# Side-chain replacements in a minibinder against a Uma2 family endonuclease

The starting design is a 73-residue minibinder that lays its first helix across a Uma2 family endonuclease from Bacillaceae and pairs a short strand with the target's sheet.

Target sequence: MFGSNLQVVFLFEDEQKGTKNVTVMPDLSIICDRTKLRQGRCYGAPDLVVEVLSPSTAHNDRLLKRHYYEKAGVREYWLVDYQHQVMEKYVWQSGTFQLEDVYDATNGAAASTTFPEVRFSVKEIFAFLTS

Starting binder: DKIRRNIILFLLSFAENAAKALRLKAKREGNPAEELLEEMEKELKELKEKVKKDPEAYKFVKMSFVVIAFFPN

Predicted starting complex, target first:
Amino acid sequence: MFGSNLQVVFLFEDEQKGTKNVTVMPDLSIICDRTKLRQGRCYGAPDLVVEVLSPSTAHNDRLLKRHYYEKAGVREYWLVDYQHQVMEKYVWQSGTFQLEDVYDATNGAAASTTFPEVRFSVKEIFAFLTS
Amino acid sequence: DKIRRNIILFLLSFAENAAKALRLKAKREGNPAEELLEEMEKELKELKEKVKKDPEAYKFVKMSFVVIAFFPN
């Protein structure tokens, strides 16, 4: 299986400060550009990233990851609140993430904007959860 | 551990749905990524079924799932 434990590396350039290396491990990534994949890492922005909140996830860590995805130009970002079964979909537009949709159990289907064929039942994707 | 298992099942479901949808797109378009996506879809489905059926299996699943799809532009 490709991609288990895939590190995503962002090399941010600043002419006065040099290269800043930021490494993250998104919970899920969709990557269309194979040239970004080297030595078991992704160099540069995945096309779509999913992050699932857990009770142990610090709020500041989540905001920092979102910031880096936004700065790197990740095209689509999903934030999943597993406990409340809510999914927020953000789309990169003009340098920033814009909240495009919020999905919960009252919605029949959710879909990716970047990959419209990627769609699923909101109820079914949460169906394996236990309380 | 119960929370981690549920998160893993959610991510596997998301990844499986993505791999299937992108494989079907690749098939329609004649994109060579179809074979890779088929392998990914199969592996994700098998892993999801293993995690569903064996209460201990999630302990050996590492997070950070990737779907690779080689769609130009």
């Amino acid at each position: 299986m490709f991609g288990s434990n895939l590190q995503v590396v962002f090399l941010f350039e600043d002419e006065q400060k040099g290269t800043k290396n930021v490494t993250v491990m998104p919970d899920l990534s969709i990557i269309c550009d194979r040239t970004k994949l080297r030595q078991g890492r992704c160099y540069g922005a995945p096309d779509l990233v999913v992050e699932v909140l857990s009770p142990s996830t610090a709020h500041n860590d989540r905001l920092l990851k979102r910031h880096y995805y936004e700065k790197a130009g990740v095209r689509e970002y999903w934030l999943v609140d597993y406990q409340h079964q809510v999914m927020e979909k953000y789309v990169w537009q003009s340098g920033t993430f814009q909240l495009e949709d919020v999905y919960d159990a009252t919605n029949g289907a959710a879909a990716s904007t970047t990959f419209p064929e990627v769609r699923f039942s909101v109820k079914e994707i949460f169906a394996f959860l236990t309380s | 551990d119960k929370i981690r298992r549920n998160i893993i099942l959610f991510l596997l479901s998301f990844a499986e749905n993505a791999a299937k949808a992108l494989r079907l797109k690749a098939k329609r378009e004649g994109n060579p990524a179809e074979e890779l996506l088929e392998e990914m879809e199969k592996e994700l489905k098998e892993l999801k079924e293993k995690v569903k059926k064996d209460p201990e299996a999630y302990k050996f699943v590492k997070m950070s799932f990737v779907v690779i799809a080689f769609f130009p532009n």

Binder F10 and F14 sit in a hydrophobic groove that includes target V50, V52 and I125. Farther along the helix, K25 and R28 form salt bridges with target E117. Binder F65, V67 and A69 hydrogen-bond to the target's backbone, flanked by loop residues S64 and F70.

All structures and binding effects here are model predictions, not experimental findings. Each round edits the parent sequence, the best design so far, and is compared with it.

## Round 1: M40L/F65T

With M40L/F65T, predicted affinity is lower. L40, on the second helix, gains packing against target F2. In the strand, T65 loses the phenylalanine's contact with target L28 and its backbone bonds to D27 and S29, suggesting a looser pairing. The starting design remains the parent.

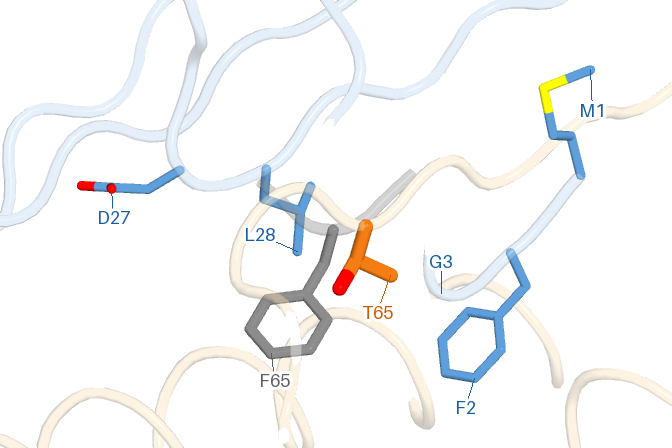
F65T near target D27 and L28, with the old side chain gray, the new one orange and target residues blue. Dashes in these pictures mark polar contacts in a single prediction; only those that persist from model to model count as bonds in the text.

## Round 2: L22M/S64D

L22M/S64D is predicted to bind much worse. M22 keeps target F115 but loses V118. S64 hydrogen-bonds to the backbone of target L6, P26 and D27, whereas D64 only grazes N5 and D27. A carboxylate may be unwelcome near backbone carbonyls and an acidic residue. Both replacements are dropped.

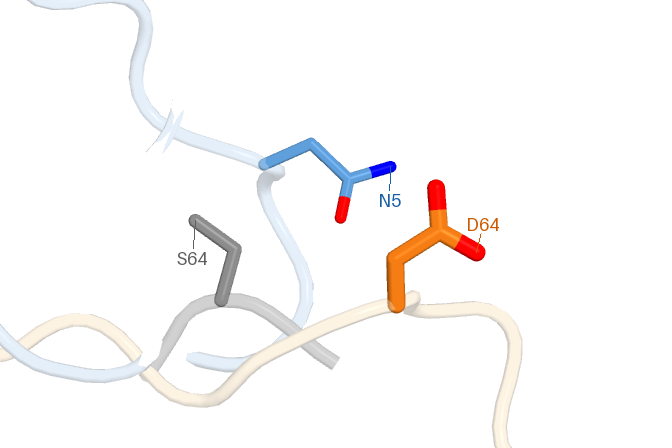
S64D beside target N5, with the old binder superimposed on the new pose.

## Round 3: F14Y/L36E

F14Y/L36E leaves predicted affinity about the same. Y14 retains the groove contacts and adds a hydrogen bond to target W78, while E36 gains a salt bridge to target R34. Desolvating these polar groups may offset their benefit, and binder S64 also loses its bond to target D27. The parent stands.

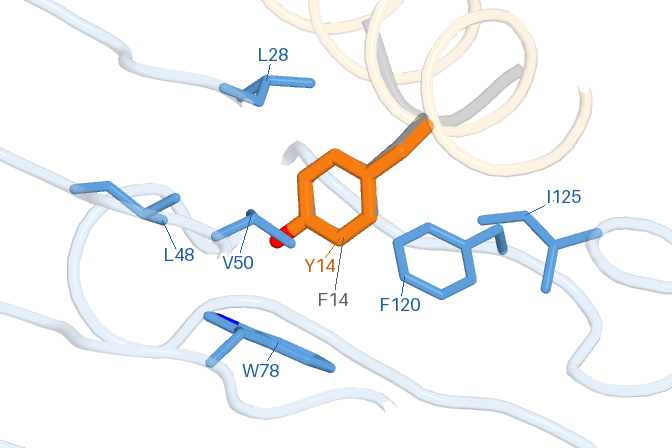
F14Y among target L28, V50, W78, F120 and I125.

## Round 4: S64N/I68R

Predicted affinity is higher with S64N/I68R. N64 trades serine's bonds to target L6 and D27 for bonds to the backbone of S4 and M25, keeping P26. An amide, able to donate and accept hydrogen bonds, plausibly suits this exposed backbone. R68 touches target L37 as isoleucine did, and binder V67 and F70 gain packing on target I30 and C32. The pair shares the credit and enters the parent sequence.

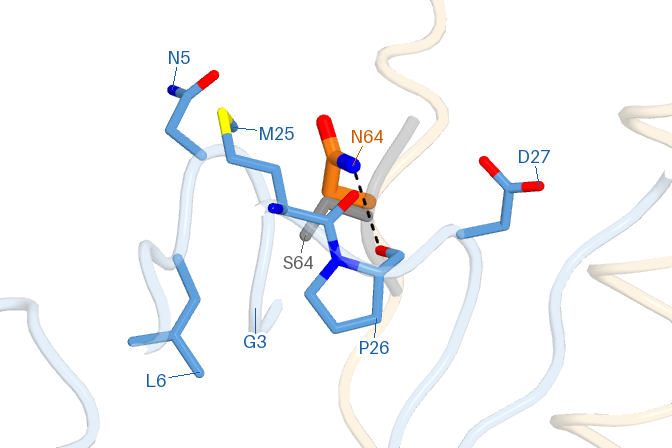
S64N near target N5, L6, M25, P26 and D27.

## Round 5: I7V/F70T

The I7V/F70T variant is predicted to bind far worse. V7 preserves the helix's contacts with target V52 and Y82. F70 spans target C32, R34 and L37, but T70 reaches only R34, and the binder strand loses packing on target I30 and I31. The ring may help seat that strand. Neither replacement is kept.

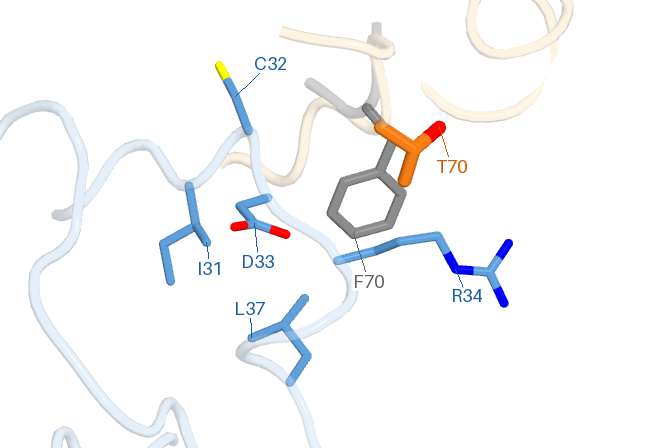
F70T near target C32, R34 and L37.

## Round 6: F10I/F14M

F10I/F14M is predicted to bind better. I10 leaves target V52, V80 and M87, keeps I125 and F126, and gains Y82 and F128. M14 gives up target L28 and W78 but takes over V80 and M87, while binder A15 now meets L28. A branched side chain paired with a flexible one may fit the groove better than the rings do. Both join the parent sequence.

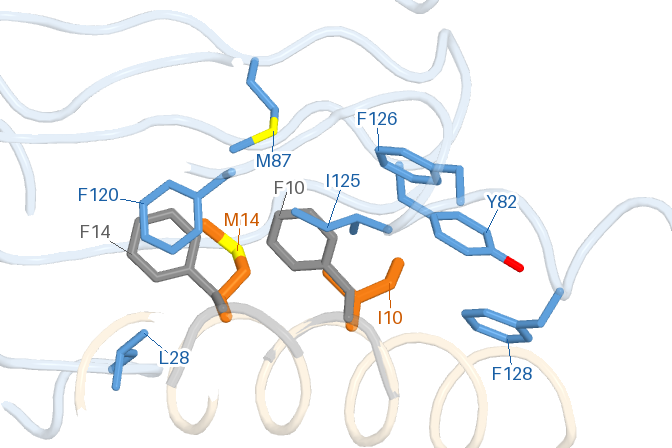
F10I and F14M with target L28, Y82, M87, F120, I125, F126 and F128.

## Round 7: A21Y/K62T

For A21Y/K62T, predicted affinity is much lower. Y21 adds target R119 to alanine's contacts with E117 and V118, and loop residue T62 adds target G3 to N5. However, binder K25 loses its salt bridge, and A15 and V66 lose packing. The bulky tyrosine may displace the helix. The parent is unchanged.

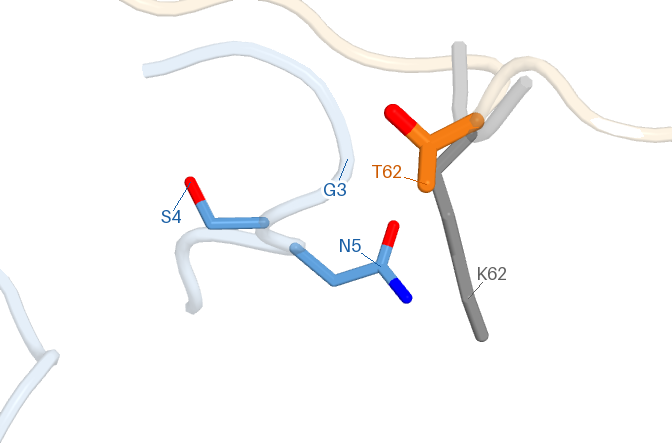
K62T beside target G3, S4 and N5.

## Round 8: N64F/F70W

N64F/F70W lowers predicted affinity. F64 packs against target N5, M25 and P26, but its ring cannot replace asparagine's hydrogen bond to P26. W70 touches the same residues as phenylalanine, so the lost bond is the more visible explanation, though unproven. The pair is discarded.

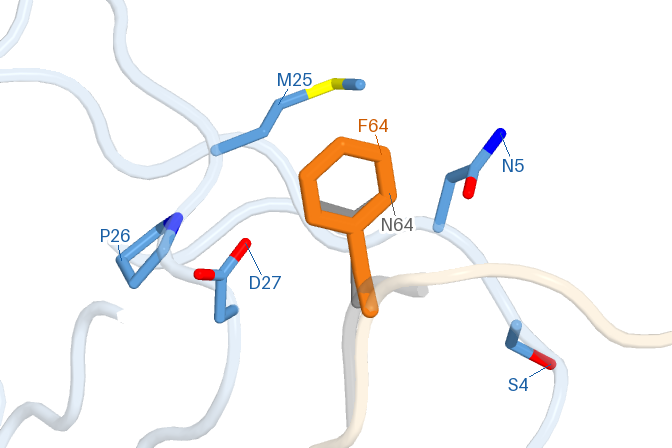
N64F near target S4, N5, M25 and P26.

## Round 9: M63G/V66T

Predicted affinity is essentially unchanged by M63G/V66T. Loop position 63 only brushes target D27 with either residue. In the strand, threonine resembles valine in shape and keeps its packing on target L6 and I31. The parent stays.

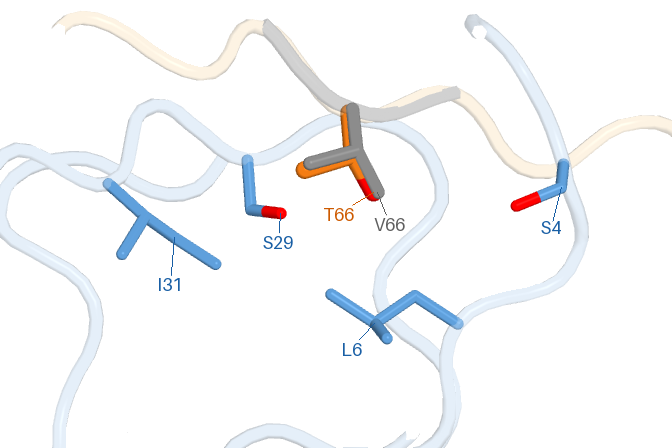
V66T near target S4, L6, S29 and I31.

## Round 10: L22I/N64Y

L22I/N64Y has far lower predicted affinity. I22 loses target F115 and hardly reaches V118. Y64 swaps its contacts with target S4, M25 and P26 for packing on L6. Binder F65 also loses its bond to target D27, and K25 its salt bridge, so both helix and strand appear disturbed. Neither replacement carries forward.

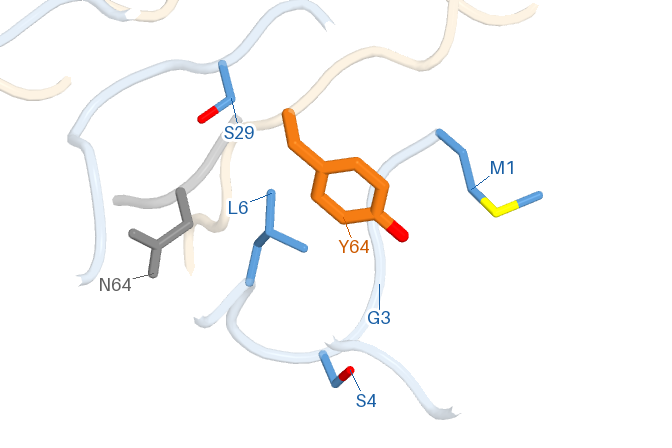
N64Y near target S4 and L6, with the old binder overlaid on the new pose.

## Round 11: N64T/A69F

With N64T/A69F, the design is predicted to bind worse. T64 makes a backbone bond to target S4 but loses M25 and P26, perhaps for lack of asparagine's reach. F69 keeps the backbone bond to target I31 and adds packing on C32. The parent is retained.

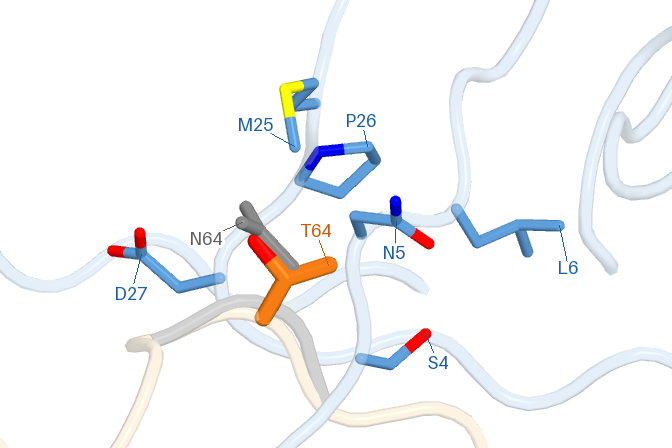
N64T near target S4, M25 and P26.

## Round 12: E43L/F70I

Predicted affinity is much lower for E43L/F70I. On the second helix, E43 only skims target F2, and L43 has no steady contact. I70 keeps target R34 but loses C32 and L37, suggesting that hydrophobicity alone cannot substitute for the ring. Both are dropped.

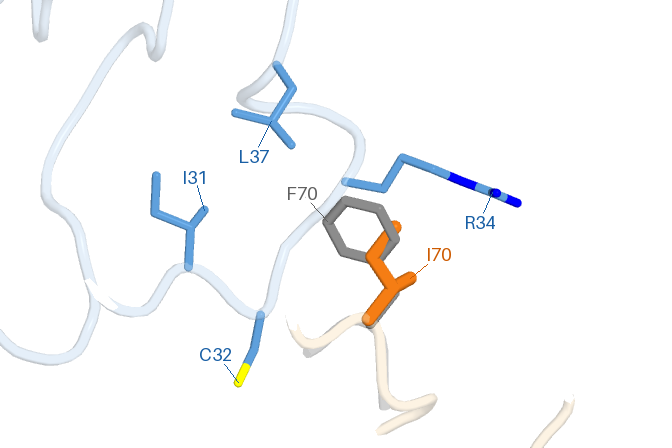
F70I beside target C32, R34 and L37.

## Round 13: L11I/A15S

L11I/A15S is predicted to bind far worse. In the parent, L11 rests on target D27 and V52, and A15 on L28. The variant cannot be placed reliably, so its contacts offer no explanation. Both new residues are generally poorer helix formers, which may matter. The parent stands.

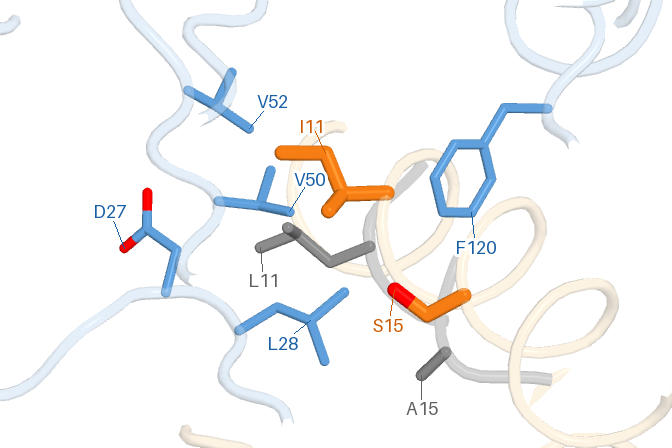
L11I and A15S near target D27, L28 and V52, with the variant placed on the earlier design's pose.

## Round 14: K25D/R28K

After K25D/R28K, predicted affinity is far lower. Both salt bridges to target E117 disappear: D25 brings a like charge close to it, and K28, though positive, makes no steady contact. Repulsion and lost pairing are the likely causes. Neither replacement is kept.

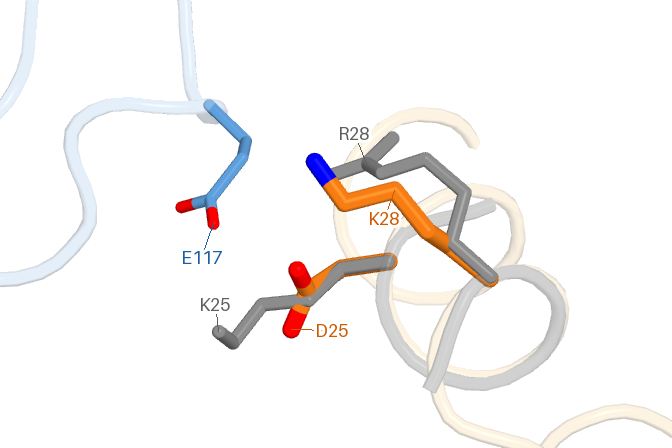
K25D and R28K beside target E117.

## Round 15: E43R/F70S

E43R/F70S is predicted to bind worse. R43 gains packing on target F2. S70 keeps only target R34, losing C32 and L37, and the strand again loses packing on target I30 and I31. This fits a supporting role for the ring. The parent is unchanged.

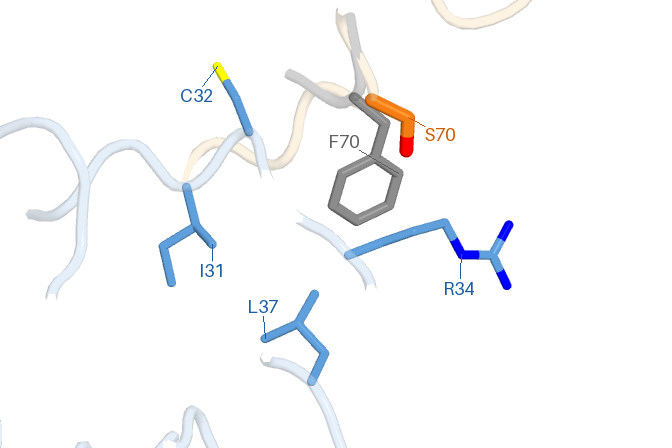
F70S near target I31, C32, R34 and L37.

## Round 16: M40Q/L44F

M40Q/L44F raises predicted affinity. Neither second-helix position contacts the target steadily, before or after. Elsewhere, binder F60 and V61 gain packing on target F2, and I7 regains Y82, while contacts with target M87 and F120 are trimmed. The effect may be indirect, through repacking within the binder. Both replacements are kept.

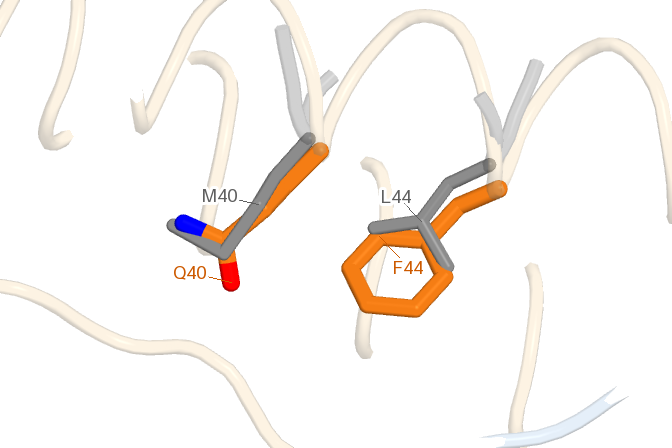
M40Q and L44F, with no target residue close enough to be drawn.

## The resulting design

The best design carries F10I/F14M/M40Q/L44F/S64N/I68R. It is predicted to bind far better than the start, with a confidently modelled interface.

Final binder: DKIRRNIILILLSMAENAAKALRLKAKREGNPAEELLEEQEKEFKELKEKVKKDPEAYKFVKMNFVVRAFFPN

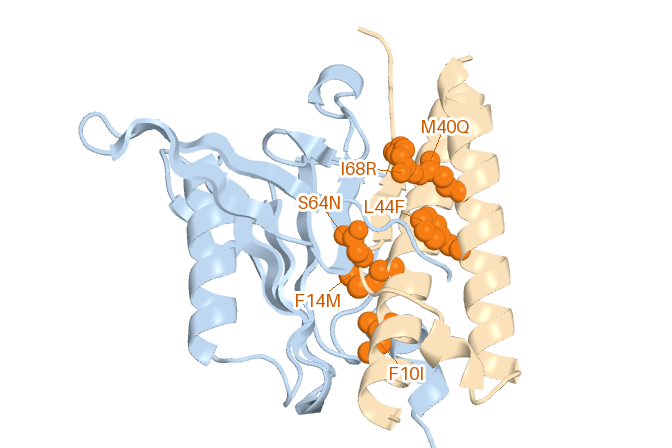
The final complex, with the target pale blue, the binder pale orange and side chains that differ from the start as orange spheres.

## What this target wants

Because every round changes a pair of residues, single-position preferences are inferences. On the first helix, the predictions favor isoleucine at 10 with methionine at 14, filling the groove around target V50, V80, I125 and F126. They also favor keeping L11 and A15 beside it, a small residue at 21, and leucine at 22 against target F115 and V118. K25 and R28 supply positive charge for target E117, so an acid there is best avoided.

Along the target's sheet, the predictions favor preserving the backbone pairing of binder F65, V67 and A69. Position 64 appears to want asparagine's neutral amide, as variants with aspartate, threonine or an aromatic ring fare worse. Position 70 favors phenylalanine across target C32, R34 and L37; smaller residues lose part of that surface, and tryptophan shows no benefit in its one pairing.

Finally, the predictions favor Q40 with F44 on the second helix, a pair that accompanies closer packing around target F2 without steadily touching the target itself.